# Designing a nanobody against the phosphocarrier protein HPr

The target is the bacterial phosphocarrier protein HPr: MTRKPHAQQPANGHAVVKDLTIVNRFGIHARPAALFVRTASQFACDIEVEKNGSTVSAKSIMGLLTLEGSQGSVIRIRARGADAKEAVAALQELIEKKFYED

The starting nanobody, numbered sequentially along its chain, is: QVQLVETGGGLVQPGGSLRLSCAASGFTFSKLPFGWARQVPGKGLEWVSYISYSGSTSYQDSVKGRFTISRDNAKSTVYLQMNSLKPEDTAVYYCATDYYDKRRGQPVLSWGQGTQVTVSS

Co-folded model of the target and the binder:
């Protein structure tokens, strides 16, 4: 079963797409952004994050900070490549654990 | 080593336009994202615009519709076209790029020296 079948790119290679809600109190500020980039950068696949029509690389701290992902924001993670499923799962876990912010 | 040099700043009246340029050297330009940040005197740094290696863009809400970021991979240059300028756009504007440094296990951010934009009647 494909998740979020709205992807409209050419059909070569599957993109793994997941919508996730930012749940940590202060959102994606400098420390969460650095953790996000570290996690994403462990994977070879191309990973993008989309919010409100803006798209940035998950491997760019500057991109993530520009998105301004506050608590309650829904972001879309789109990954393409052999390790895309693992990348999305790792990023989902990071978000669910609130970027390890106590 | 990455070097970024901003040009195009200056004094302009409200409603005017400026085009900032950022010349990049010392790395593979076409594979890196670029962005613009600004620093208003007495305030913190504020991210303004971002462009990915593939040309996807993002803008801070206060500049959407007025500012356009672009890149020319053949010239290794990033641009910020600023239209309908307001006094609150007055700041030092910095070009930036970043990459993940696997040896350090962290992102590395590289900055230019900045260019002053002053919007005043």

Every structure and outcome here reflects how a prediction model sees the interface, and none is a laboratory measurement.

1. What happens when the nanobody takes Y53S and D98L? It scores far below the starting design, which remains the template, the best design so far and the basis for the next step. In the template, binder Asp98 in CDR3 hydrogen-bonds to target Ser60 and the backbone of Ile61 and Met62, while binder Tyr53 only grazes target Asp46. The variant cannot be placed reliably on HPr. Leucine has no polar side-chain atoms to make those bonds, so D98L is the likelier cause.

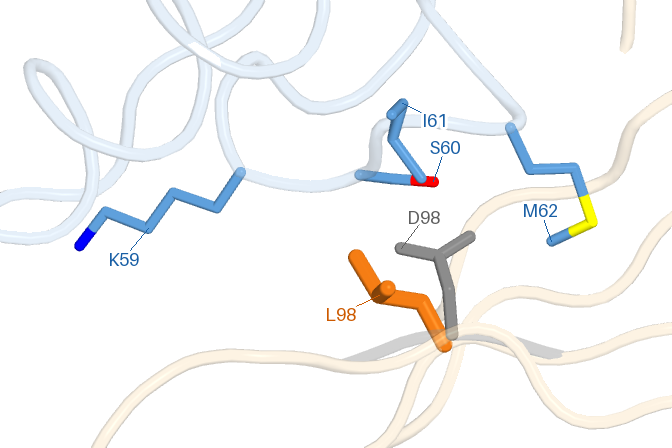
D98L is laid onto the template's pose beside target Lys59, Ser60, Ile61 and Met62, with the old side chain gray, the new one orange and target residues blue. Each close-up shows one of several predicted models, with close polar atoms joined by dashes; the text counts only contacts that most of the models share.

2. How does the design respond to P33W and P107V? Predicted affinity is far lower, and both are dropped. Binder Pro33 in CDR1 rests against target Met62, and binder Pro107 in CDR3 against target Ile61, but the variant has no dependable binding mode. Tryptophan may be too bulky beside Met62, and replacing prolines may also loosen the loops.

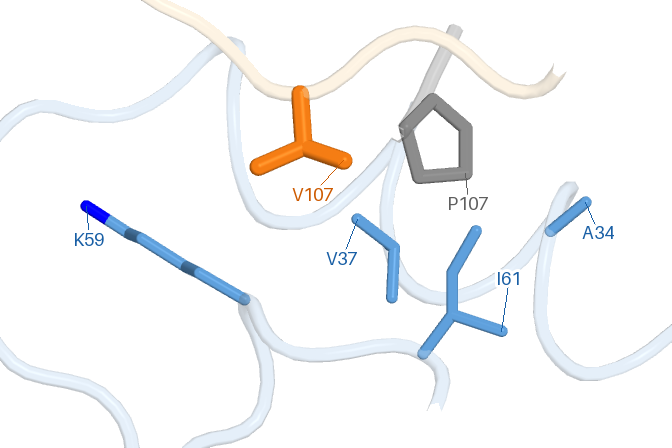
P107V is shown with target Ala34, Val37, Lys59 and Ile61.

3. What do Y50M and D98E do together? They score far below the template and are discarded. Binder Tyr50 in CDR2 lies across target Val56, Ser60, Met62, Gly63 and Thr66 and hydrogen-bonds to the backbone of Ser57. Methionine offers neither its ring nor its hydroxyl, while glutamate keeps the charge of binder Asp98 but carries it one carbon farther out. Either change could explain why no convincing complex emerges.

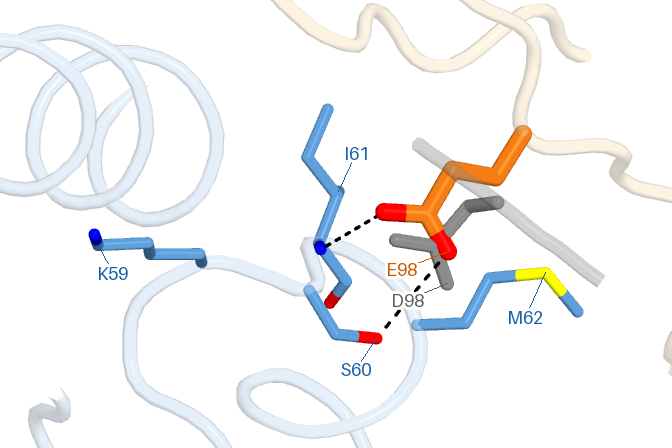
D98E appears beside target Lys59, Ser60, Ile61 and Met62.

4. Where do S58G and V108I leave the design? Its predicted affinity is far higher, and it becomes the template. Binder position 58 in CDR2 only skims the target around Ser54, Val56 and Thr66 as either serine or glycine, and binder position 108 makes no lasting contact before or after. The gains appear elsewhere: the backbone of binder Tyr59 now hydrogen-bonds to target Ser54, and binder Lys64 to the backbone of target Asn52. Removing the serine side chain may let this stretch settle against the target's strand, though a contribution from V108I cannot be excluded.

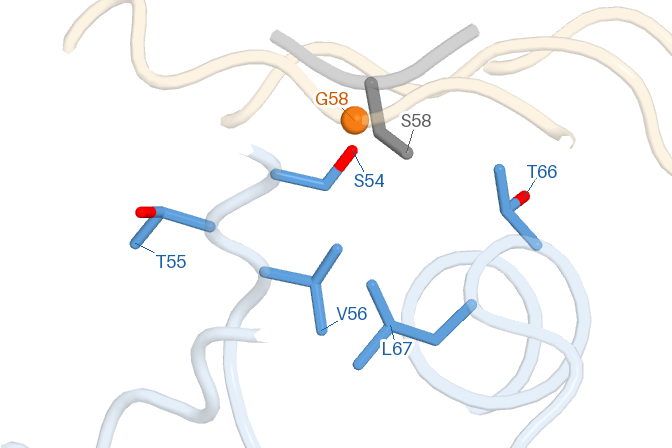
S58G is shown with target Ser54, Thr55, Val56, Thr66 and Leu67.

5. What follows from Y50V and Y100N? The variant scores far below the new template and is set aside. Besides the broad contact of binder Tyr50, this step alters binder Tyr100, which leans on the target helix at Val37, Arg38 and Ser41. The nanobody's placement becomes uncertain, plausibly because valine and asparagine are too short to cover what the rings cover.

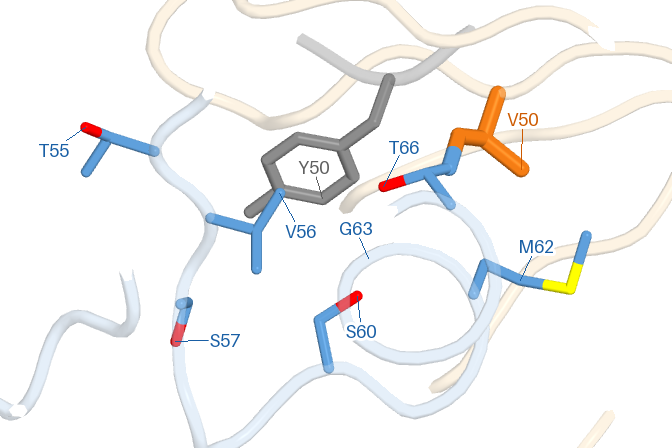
Y50V is drawn among target Val56, Ser57, Ser60, Met62, Gly63 and Thr66.

6. How do S56T and K102Y fare? They score level with the template, so neither is kept. Binder position 56 in CDR2 sits against target Thr55 as serine or threonine. In CDR3, binder Lys102 hardly reaches target Ser41, whereas Tyr102 rests on it and hydrogen-bonds to its backbone. The added contact brings no evident gain, for reasons the contacts do not reveal.

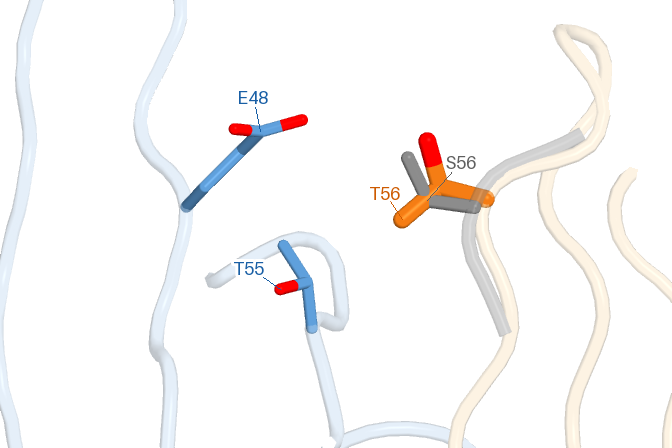
S56T is shown beside target Glu48 and Thr55.

7. What about F34M with S56T? Predicted affinity is essentially unchanged, and the template stays. Binder position 34 in CDR1 is at the fringe of target Met62 with either side chain, and binder Thr56 again meets target Thr55. Binder Tyr50 loses its contact with target Ser60, apparently at little cost.

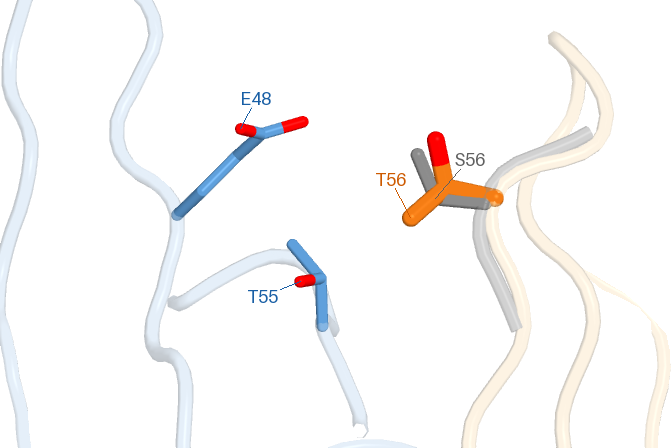
Target Glu48 and Thr55 are drawn next to S56T.

8. What comes of G58N, D98W and G105D? This combination scores far below the template and goes no further. Binder Gly58 lightly touches the target strand and Thr66, and binder Gly105 brushes target Arg38; the variant yields no trustworthy arrangement to compare. Tryptophan at 98 is an obvious suspect, since it puts a large ring where a small carboxylate meets the target backbone, but losing either glycine could matter too.

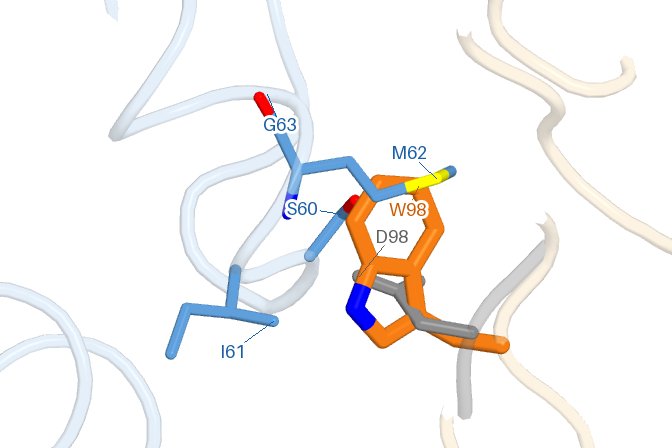
D98W is overlaid on the template's pose, with target Ser60, Ile61, Met62 and Gly63.

9. How does the design take S56T, K102R and Q106E? It scores about the same as the template, which is retained. Binder Thr56 keeps the contact with target Thr55, and binder position 106 has no persistent partner as glutamine or glutamate. Binder Arg102 turns lysine's faint contact into a hydrogen bond with the backbone of target Ser41. As in step 6, that bond seems worth little, perhaps because water could satisfy the same groups.

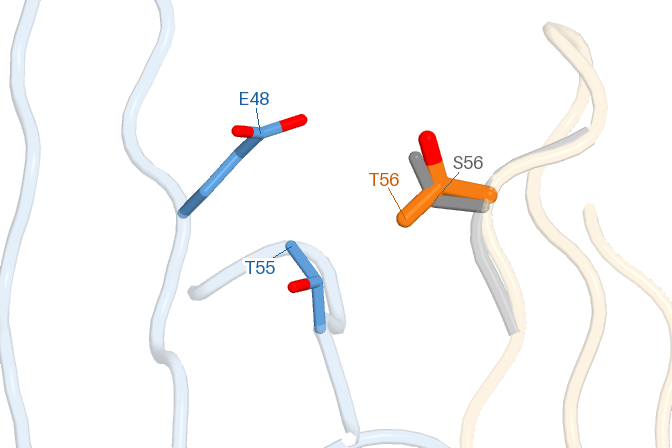
S56T appears with target Glu48 and Thr55.

10. What is the effect of Y50W and L109F? Predicted affinity is much lower, so the pair is rejected. In the template, binder Leu109 in CDR3 nestles against target Ile61 and Met62, and binder Tyr50 also touches Met62. With both enlarged, the model finds no reliable fit. Crowding is a reasonable guess, as is loss of the tyrosine's bond to the backbone of target Ser57.

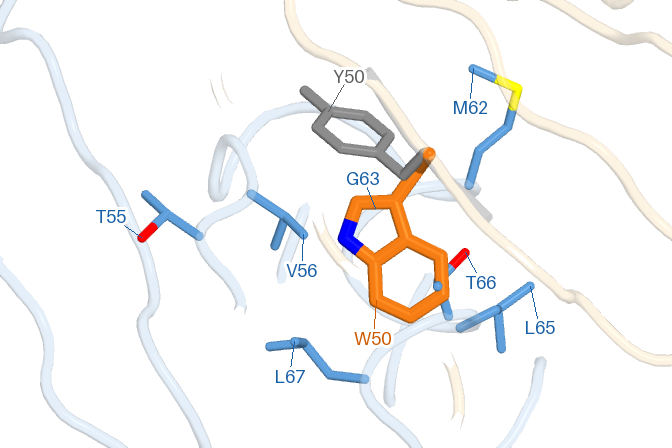
Y50W is laid onto the template's pose near target Val56, Met62, Gly63, Leu65 and Thr66.

11. What do P107G and L109H bring? The result scores far below the template, and neither is carried forward. Binder Pro107 had been touching target Ala34 and Ile61, and binder Leu109 target Ile61 and Met62. Neither replacement holds a stable contact. Glycine has no side chain and histidine is more polar than leucine, so the loss probably reflects an uncovered hydrophobic patch around target Ile61.

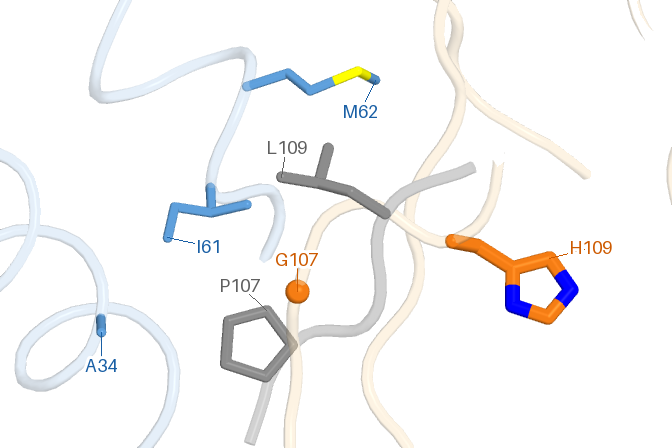
P107G and L109H are shown with target Ala34, Ile61 and Met62.

12. How do Y53S and D98L behave alongside K102R? Predicted affinity is far lower than the template's, and all are dropped. Binder Tyr53 has no regular target contact in this template, and K102R was tolerated in step 9. The lack of a credible complex therefore points again to the lost hydrogen bonds of binder Asp98. Target Ile61 and Met62 begin a helix, where exposed backbone NH groups suit a carboxylate well.

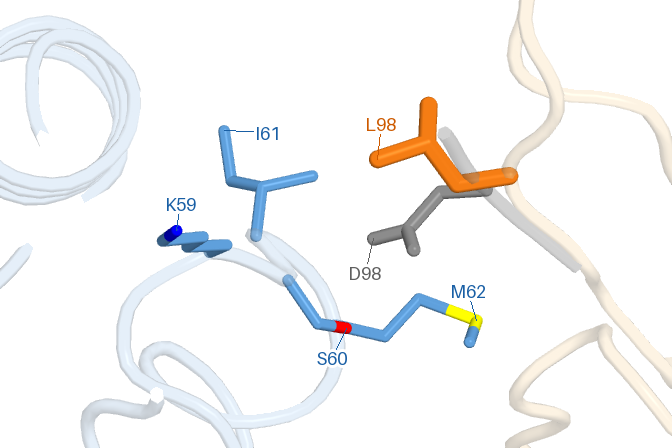
D98L is superimposed on the template's pose beside target Lys59, Ser60, Ile61 and Met62.

13. What happens with Y50F and L109N? The design scores far below the template and is not kept. Phenylalanine preserves the ring of binder Tyr50 but lacks the hydroxyl for bonding to the backbone of target Ser57. Asparagine at binder position 109 puts a polar amide where leucine met target Ile61 and Met62. No clear binding geometry results, and the pairing leaves the value of the hydroxyl alone unknown.

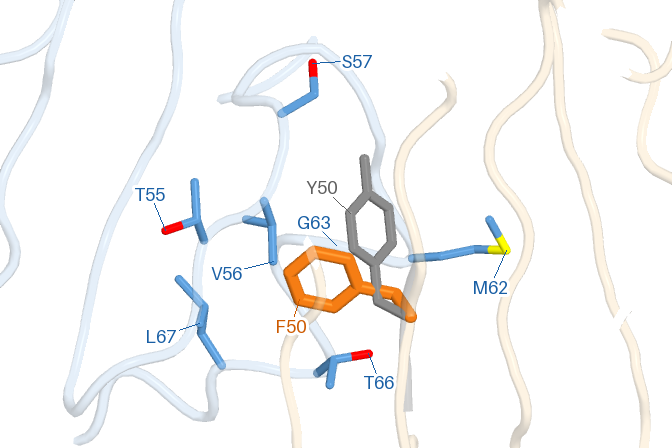
Y50F is placed on the template's pose among target Val56, Ser57, Met62, Gly63 and Thr66.

14. Where do Y50T, S56H and D98N lead? To a far lower predicted affinity, leaving the template in place. Threonine removes the ring of binder Tyr50, and histidine adds bulk where binder Ser56 meets target Thr55. Asparagine resembles binder Asp98 in shape but lacks the charge that suits the start of a helix. With the variant's position on HPr unresolved, the loss cannot be assigned to one substitution.

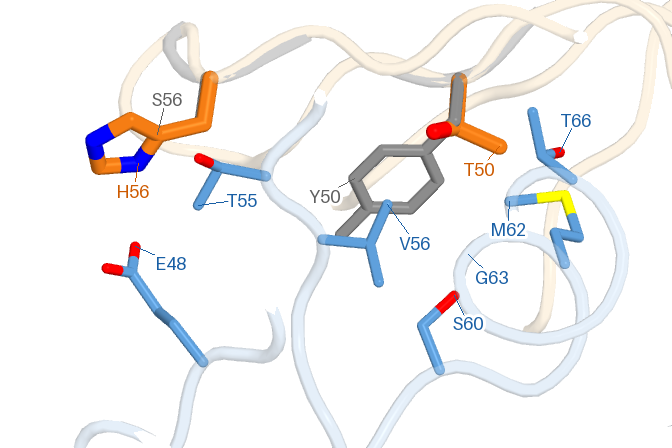
Y50T and S56H are laid onto the template's pose, with target Glu48, Thr55, Val56, Ser60, Met62 and Thr66.

15. How do G58A, K102Y and L109I turn out? They score above the template, and this variant takes its place. Where glycine made only glancing contact, binder Ala58 sets its methyl group against target Ser54 and Thr66. Binder Tyr102 again rests on target Ser41 and bonds to its backbone, while binder Ile109 keeps leucine's contact with target Ile61 but gives up Met62. Since K102Y brought no gain in step 6, alanine filling a small gap is an attractive explanation, though no variant isolates it.

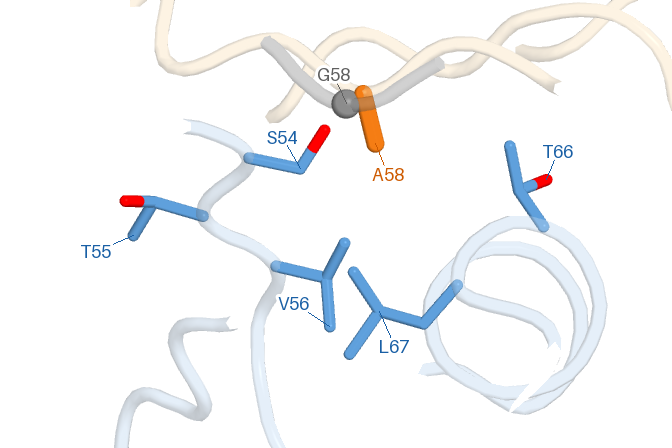
G58A is shown with target Ser54, Thr55, Val56, Thr66 and Leu67.

16. What results from P33A and Y100I? Predicted affinity is lower, so the template stands. Binder Ala33 scarcely reaches target Met62, which proline sat against. Binder Ile100 only brushes target Val37, Ser41 and Lys59, where tyrosine lay along Val37, Arg38 and Ser41. Binder Tyr102 also loses its hold on target Ser41, which suggests that the ring at 100 may help position its neighbor.

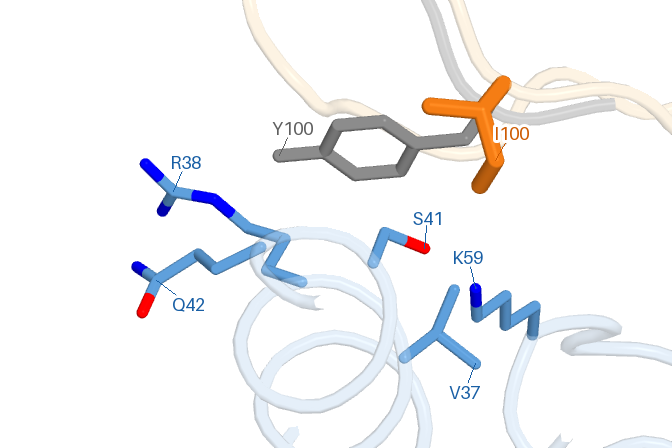
Y100I appears beside target Val37, Arg38, Ser41, Gln42 and Lys59.

The best design overall comes from step 15. It carries S58A, K102Y, V108I and L109I relative to the start, scores far above that design, and has a confidently predicted interface.

Its sequence is: QVQLVETGGGLVQPGGSLRLSCAASGFTFSKLPFGWARQVPGKGLEWVSYISYSGSTAYQDSVKGRFTISRDNAKSTVYLQMNSLKPEDTAVYYCATDYYDYRRGQPIISWGQGTQVTVSS

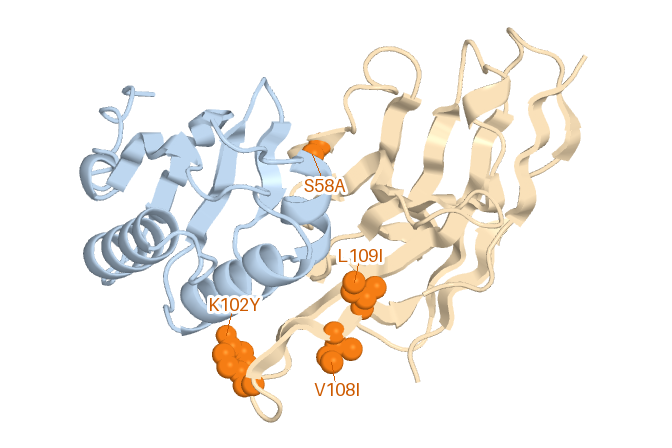
The whole final complex is shown with the target pale blue, the binder pale orange and the side chains that differ from the start as orange spheres.

The predictions favor a binder built around the HPr stretch from Ser60 to Met62. Binder Asp98 supplies a short, negatively charged hydrogen-bond acceptor at the start of the helix, and binder Tyr50 supplies a broad ring with a bond to the backbone of target Ser57. Every variant that changes either scores far below its template, even with conservative replacements, although each also carries other substitutions.

Around that center, the predictions favor nonpolar cover for target Ile61 and Met62, provided by binder Pro33, Trp47, Pro107 and leucine or isoleucine at 109, with the ring of binder Tyr100 against the neighboring target helix. Binder position 58 does best as glycine or alanine, both seen only alongside Ile108. In the final model, the nearby binder Thr57 pairs backbone to backbone with target Thr55, and binder Lys64 bonds to the backbone of target Asn52.

There is more freedom at the edges, where the binder tolerates methionine at 34, threonine at 56, tyrosine or arginine at 102 and glutamate at 106. The changes to avoid, as far as predicted affinity goes, are replacing binder Tyr50 or Asp98, trimming the ring at 100, and making the side chains around target Ile61 and Met62 bulkier, smaller or more polar.